# Designing a minibinder for an Enterobacteriaceae lytic enzyme

The target is a lytic enzyme from Enterobacteriaceae.

Target sequence: MENLNYAAENLVPKFGRHRITPQQAAALGRTATQPANQKAIANLVYGGEWGKKNLGNQVAGDGWKYRGRGLKQITGLSNYRSCGQALKLDLVTQPELLEVDENAARSAAWFYASRGCLLHSGDVERVTLLINGGRNGLEQRRALFNLAKSVLV

Starting binder: SREEVRARLVAFMHRVAESRELVRAFLSADSDGDGSLSFDELKDGFIDLVLLVAAERFAEHLRDPEIFTFFRRLLRASFRSFQRLVQRLRSQ

In silico complex, binder last:
Amino acid sequence: MENLNYAAENLVPKFGRHRITPQQAAALGRTATQPANQKAIANLVYGGEWGKKNLGNQVAGDGWKYRGRGLKQITGLSNYRSCGQALKLDLVTQPELLEVDENAARSAAWFYASRGCLLHSGDVERVTLLINGGRNGLEQRRALFNLAKSVLV
Amino acid sequence: SREEVRARLVAFMHRVAESRELVRAFLSADSDGDGSLSFDELKDGFIDLVLLVAAERFAEHLRDPEIFTFFRRLLRASFRSFQRLVQRLRSQ
Repeated sequence: MENLNYAAENLVPKFGRHRITPQQAAALGRTATQPANQKAIANLVYGGEWGKKNLGNQVAGDGWKYRGRGLKQITGLSNYRSCGQALKLDLVTQPELLEVDENAARSAAWFYASRGCLLHSGDVERVTLLINGGRNGLEQRRALFNLAKSVLV
Repeated sequence: SREEVRARLVAFMHRVAESRELVRAFLSADSDGDGSLSFDELKDGFIDLVLLVAAERFAEHLRDPEIFTFFRRLLRASFRSFQRLVQRLRSQ
């Protein structure tokens, strides 16, 4: 389950000024005298127009309700709905079901398939871009892929 | 302990290898008229999924040569199980 215990100074660099202002970051983030308001952070950075457009979140509280869960951090109402339909679980009403290990593993398989990765199987760079939104970890993943492929000759 | 790590790996690989969601996605993509998915594409997809999840969760454990040797054998066996599941669901 996603940990939103961000230090105040890390919130704007992490999420950007279009999702959280420096003033909001100071009010909600962890400081020496203040714990992080994780629920408020989630509802802010996953809410508003960005949350509606990118995650399908619709009402106040959806950001926290549909925060990252599962082995691949399934995030947002739209993803919870689609994943639930695929797994035959009511994840919209009971999002906490993704905290169960069996469902977390099944959701990872769904996520891989739903991101279009099956069309690019073996294209390690393309799969990395589809999963991470960038090349983070690409060289490590490429090395492990080549090793695993040699095992499965 | 190594016994605990091996048990976690077995349980995890079983859940991945028996993923009906992944198999249905493969079969659905094939039936959309884009052509047949090859054996190599199925193998590569299985490897991608295993590495996507297992590498993140077990990366430090896989530095242990005994755990790594066990993982290689488990990977091979798990792929054979995955292939059998694909064959069963394709024939339905």

All structures and binding effects here are model predictions, and experiments might show something different.

## Helix 2 and the contacts around target Leu152

The first step mutates binder Phe26 to Val and Leu75 to Val. Phe26 rests on target Leu118, and Leu75 on target Ala148, Val151 and Leu152. The pair underperforms in silico, so the starting design remains the current lead. No reliable binding arrangement emerges. Both valines probably leave hydrophobic space unfilled, though their effects cannot be separated.

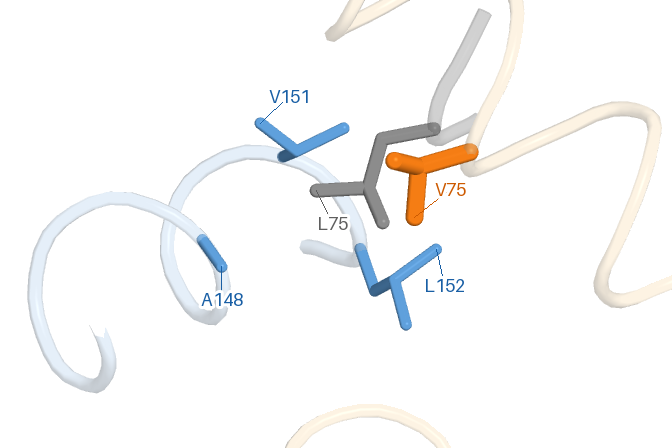
Binder Leu75 to Val beside target Ala148, Val151 and Leu152, with the old side chain gray, the new one orange and target residues blue. Here and below, any dashes link polar atoms that lie close in one sampled model; the discussion ignores those that don't recur across predictions.

Next come Leu22 to Val and Lys43 to Arg. Leu22 only grazes target Ala109 and Leu118, while Lys43 lies against target Leu152. The modelled interface improves, and both mutations are kept. Val22 settles onto Ala109, and Arg43 covers Leu152 and target Lys149, despite the latter's like charge. Binder Phe46 also reaches Leu152, and binder Asp48 meets target Val127. Closer packing may outweigh the repulsion.

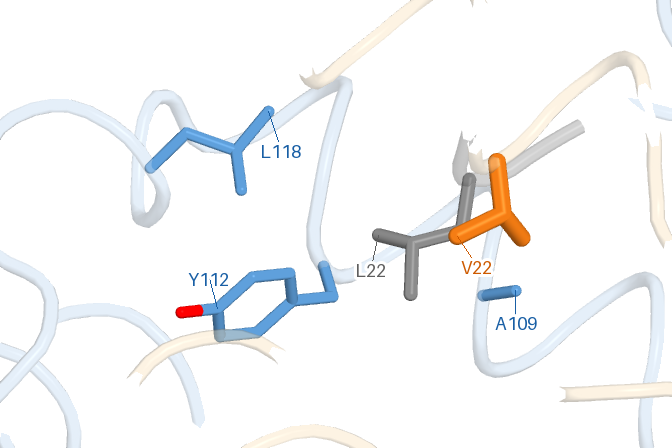
Binder Leu22 to Val, with target Ala109, Tyr112 and Leu118.

## Along helix 3

Arg57 to Tyr replaces a binder residue that just brushes target Leu71. This is predicted to weaken binding and is dropped. The tyrosine finds no lasting partner, although binder Leu52 gains contact with target Tyr112. So small a lost contact hardly explains the result.

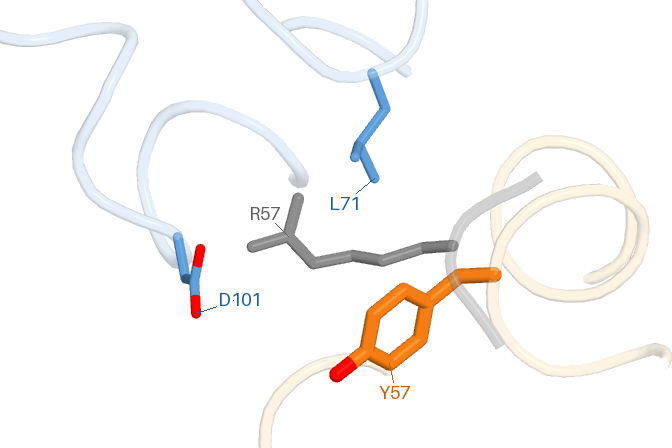
Binder Arg57 to Tyr, with target Leu71 and Asp101.

The next step combines Ser31 to Arg with Ile47 to Leu. Ser31 sits in a loop with no steady target contact, whereas Ile47 nestles among target Phe145, Ala148, Lys149 and Leu152. The modelled interaction gets much weaker, and the current lead stays. The binder has no dependable placement on the target. Position 47 is the likelier culprit, given how enclosed it is, but this step cannot establish that.

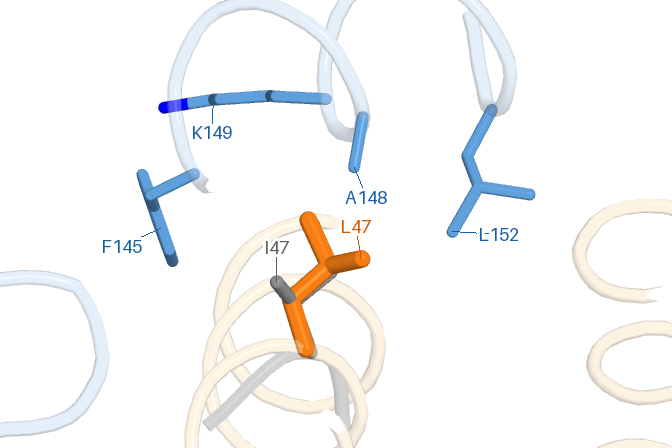
Binder Ile47 to Leu, with target Phe145, Ala148, Lys149 and Leu152.

Val53 to Ala trims a binder side chain that leans on target Leu71. The mutation is predicted to destabilize the complex and is discarded. Alanine scarcely reaches Leu71, suggesting that valine's methyl groups supply useful hydrophobic contact.

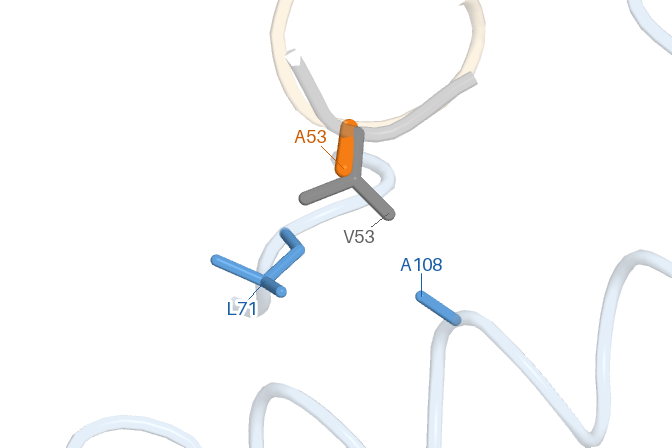
Binder Val53 to Ala, with target Leu71 and Ala108.

## The surface around target Trp110 and Leu118

Leu9 to Ile, Ala25 to Leu, Ser31 to Arg and Gly45 to Ala arrive together. Leu9 and Ser31 have no persistent target contacts. Ala25 skims target Ala113 and Leu118, and Gly45 skims target Tyr112 and Ser121. This design outperforms the current lead in silico and replaces it.

Leu25 now lies on target Ala109 and Trp110. Ala45 stays in only light contact, and Ile9 and Arg31 make no steady contact. Leucine's added hydrophobic surface is a plausible contributor, as is alanine's greater helix preference over glycine, but no mutation is isolated. Arg31 is evidently tolerated in this company.

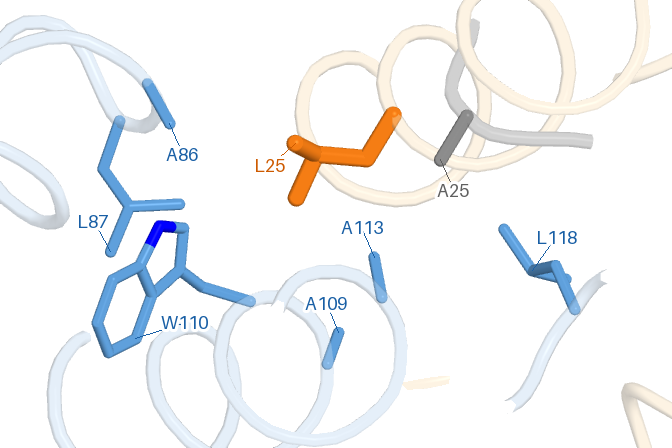
Binder Ala25 to Leu, with target Ala86, Leu87, Ala109, Trp110, Ala113 and Leu118.

## Helix 3 and the target helix bearing Phe145

Glu41 to Tyr and Leu51 to Tyr introduce aromatic rings. Glu41 hydrogen-bonds through its backbone to target Ser121, and Leu51 sits against target Leu144 and Phe145. The modelled interface deteriorates sharply, and neither mutation is kept. Tyr41 touches Ser121 and hydrogen-bonds to the backbone of target Leu118. Tyr51 contacts target Arg141 and Leu144 but loses Phe145, perhaps because the ring is too bulky for leucine's niche. Either mutation could contribute.

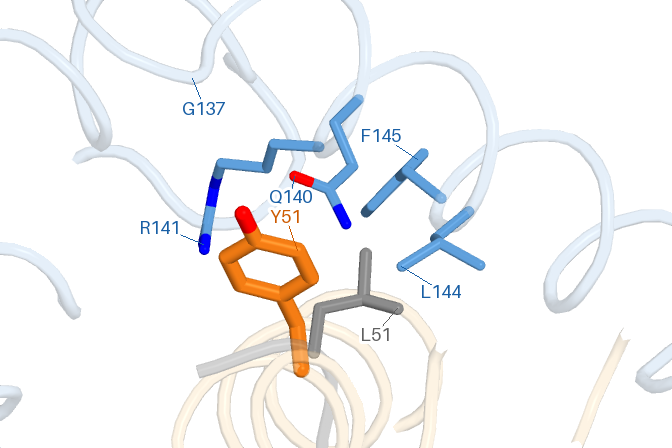
Binder Leu51 to Tyr, with target Gly137, Gln140, Arg141, Leu144 and Phe145.

The following step makes Phe46 to Met, Leu51 to Phe, Leu52 to Lys and Glu56 to Tyr. Phe46 touches target Leu152, and Leu51 touches target Leu144 and Phe145. Leu52 fits among target Lys72, Ala108, Tyr112 and Ile131, while Glu56 forms a salt bridge with Lys72. Predicted binding weakens greatly, and the set is dropped.

The model cannot place this binder with confidence. Lys52 would bring positive charge into a largely hydrophobic site beside Lys72, just as the acidic partner at 56 disappears. A ring at 51 is again suspect, but the blame cannot be apportioned.

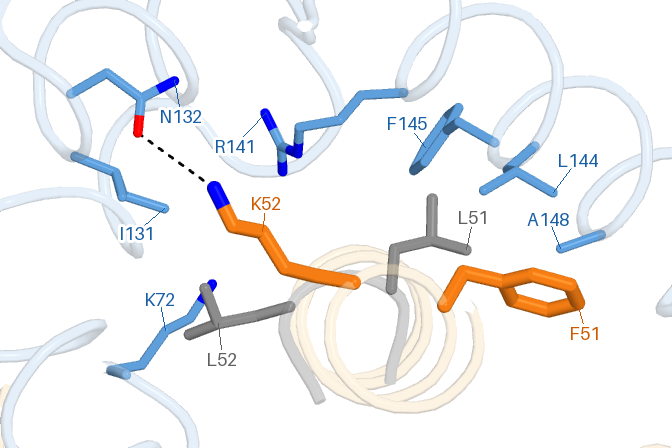
Binder Leu52 to Lys and Leu51 to Phe, with target Lys72, Ile131, Asn132, Arg141, Leu144, Phe145 and Ala148.

Ile47 to Val removes a single carbon from the binder residue spanning target Phe145, Ala148, Lys149 and Leu152. It underperforms in silico, so isoleucine stays. Valine retains Phe145 and Ala148 but loses Lys149 and Leu152, apparently being too short to cover the whole site.

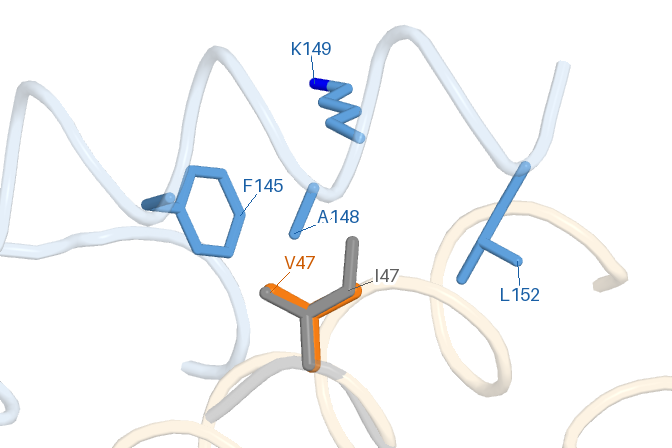
Binder Ile47 to Val, with target Phe145, Ala148, Lys149 and Leu152.

Phe58 to Tyr adds a hydroxyl to a binder residue with no steady target contact. The modelled interaction gets much stronger, making this the current lead. Tyr58 does not engage the target either. Elsewhere, binder Val16 meets target Ala105 and binder Glu56 forms a salt bridge with target Arg141, while binder Asp48 loses its hydrogen bond to the backbone of target Gly122. The effect is presumably indirect, perhaps a shift in how the helices sit, and the contacts do not fully explain its size.

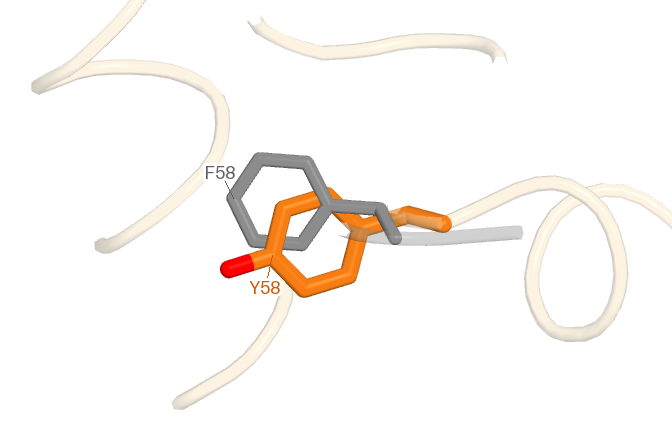
Binder Phe58 to Tyr, with no target residue close enough to be drawn.

Phe12 to Met is then paired with Ile47 to Leu. Phe12 lies on target Leu71, Asp101 and Ala105, and Ile47 still spans target Phe145, Ala148, Lys149 and Leu152. The pair is predicted to destabilize the complex severely and is not carried forward. Met12 keeps only Leu71, while Leu47 retains all of isoleucine's partners. Binder Asp48 and Arg76 gain hydrogen bonds to the backbones of target Gly122 and Val151, respectively. Losing the broad ring at 12 may cost packing, but that is not isolated here.

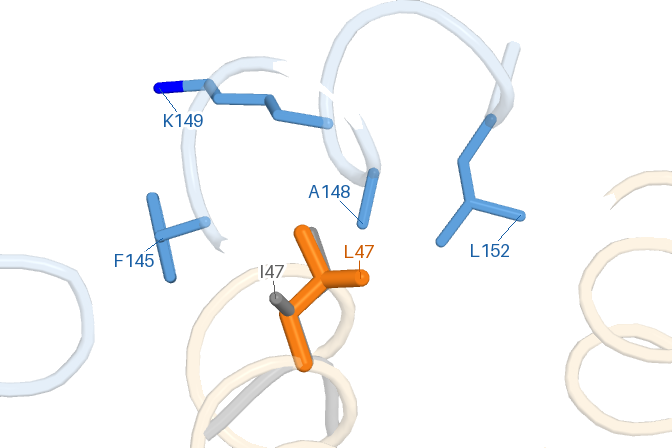
Binder Ile47 to Leu, made alongside Phe12 to Met, with target Phe145, Ala148, Lys149 and Leu152.

Ile47 to Leu is next made alone, in that same site between target Phe145 and Leu152. The design underperforms by a wide margin in silico, and the current lead holds. Leucine touches the same residues, but binder Leu75 loses target Val151 and binder Val16 loses target Ala105. New contacts, including a salt bridge from binder Arg15 to target Asp101, do not compensate.

Taken with the valine result, this suggests that the site needs both isoleucine's length and its branching near the backbone. Leu47 could also account for both earlier setbacks that included it.

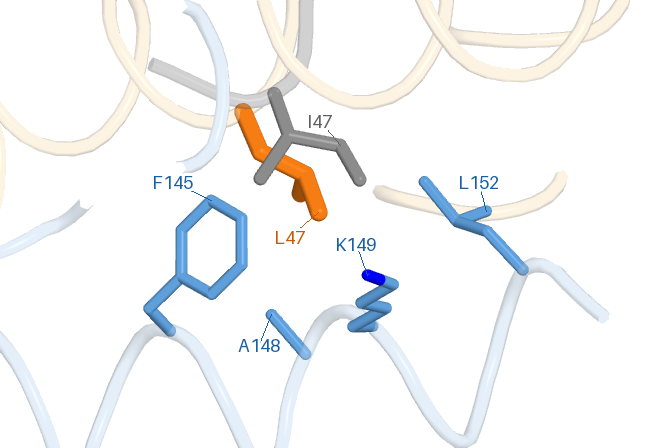
Binder Ile47 to Leu on its own, with target Phe145, Ala148, Lys149 and Leu152.

## Charged side chains across the interface

Asp44 to Asn and Glu56 to Asp alter two of the binder's acids. Asp44 forms a salt bridge with target Lys149 and touches target Ser121, Gly122 and Phe145. Glu56 pairs with target Arg141 and rests on target Leu144. The modelled interface deteriorates, and both mutations are discarded. Asn44 keeps the packing but loses the salt bridge, and Asp56 hardly reaches Arg141. Other contacts shift too, but charge at 44 and reach at 56 are the likeliest factors, singly or together.

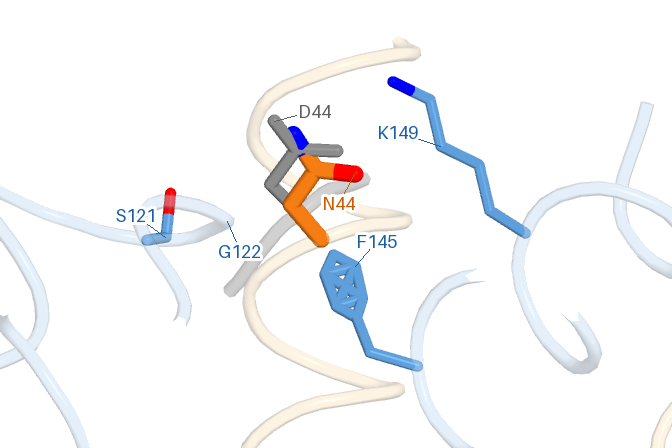
Binder Asp44 to Asn, with target Ser121, Gly122, Phe145 and Lys149.

Arg15 to Ala shortens a binder side chain lying across target Asp101, Glu102 and Ala105. This is predicted to strengthen binding and joins the current lead. Ala15 touches only Glu102. The arginine had no salt bridge in the preceding lead despite its acidic neighbours, so removing it may relieve crowding or the cost of confining a flexible, charged group.

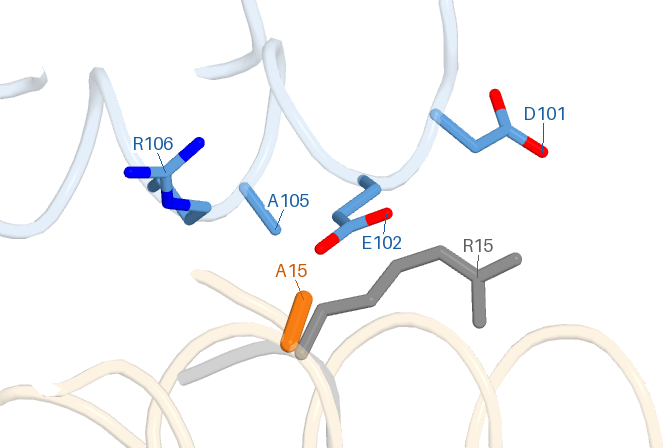
Binder Arg15 to Ala, with target Asp101, Glu102, Ala105 and Arg106.

Arg76 to Lys exchanges basic residues where the binder touches target Val151. The modelled interaction is essentially unchanged, and arginine is retained. Lysine makes the same contact, suggesting that either long side chain will serve.

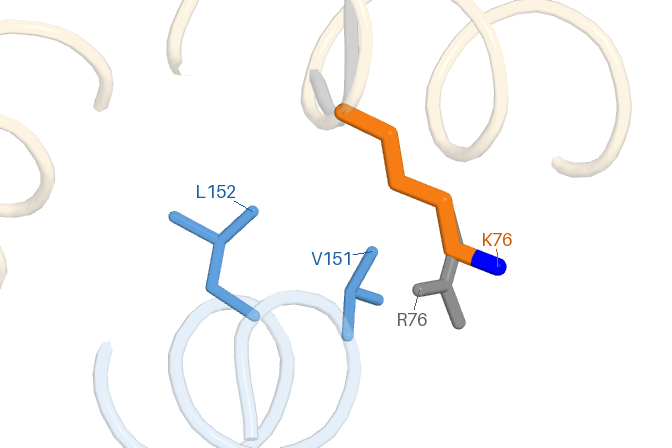
Binder Arg76 to Lys, with target Val151 and Leu152.

## The assembled interface

The best design is the lead reached with Arg15 to Ala, which also carries Ile9, Val22, Leu25, Arg31, Arg43, Ala45 and Tyr58. It far outperforms the starting binder in silico, and its interface is predicted with confidence.

Final binder: SREEVRARIVAFMHAVAESREVVRLFLSADRDGDGSLSFDELRDAFIDLVLLVAAERYAEHLRDPEIFTFFRRLLRASFRSFQRLVQRLRSQ

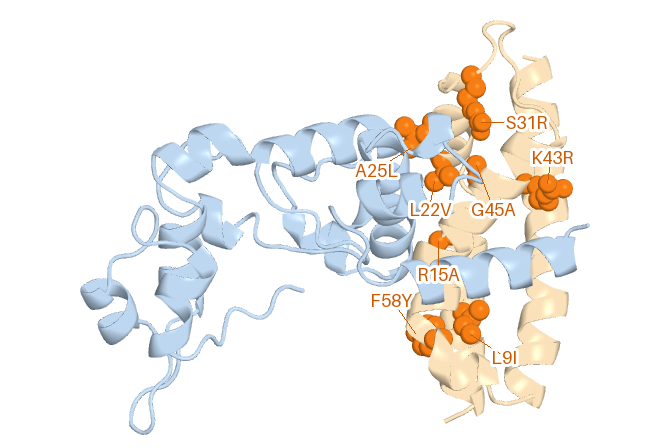
The final complex, with the target pale blue, the binder pale orange and side chains that differ from the start as orange spheres.

## What this target wants

The predictions favor closely fitted hydrophobic side chains on binder helix 3. The clearest requirement is Ile47, against target Phe145, Ala148, Lys149 and Leu152, where neither leucine nor valine substitutes well. Val53 is preferred to alanine against target Leu71.

Combined mutations give less direct support for keeping binder Leu51 and Leu52, the rings of Phe12 and Phe26, and Leu75 near target Val151. The same holds for Val22 and Leu25 on the target's Ala109 and Trp110 surface, and for the salt bridges from binder Asp44 and Glu56 to target Lys149 and Arg141.

On the binder's periphery, the predictions favor alanine over arginine at 15, arginine over tyrosine at 57 and, strongly, tyrosine over phenylalanine at 58. Position 76 accepts arginine or lysine. Aromatic rings at 51, positive charge at 52 and the loss of either salt bridge appear only in designs that fare worse in silico, and are best avoided.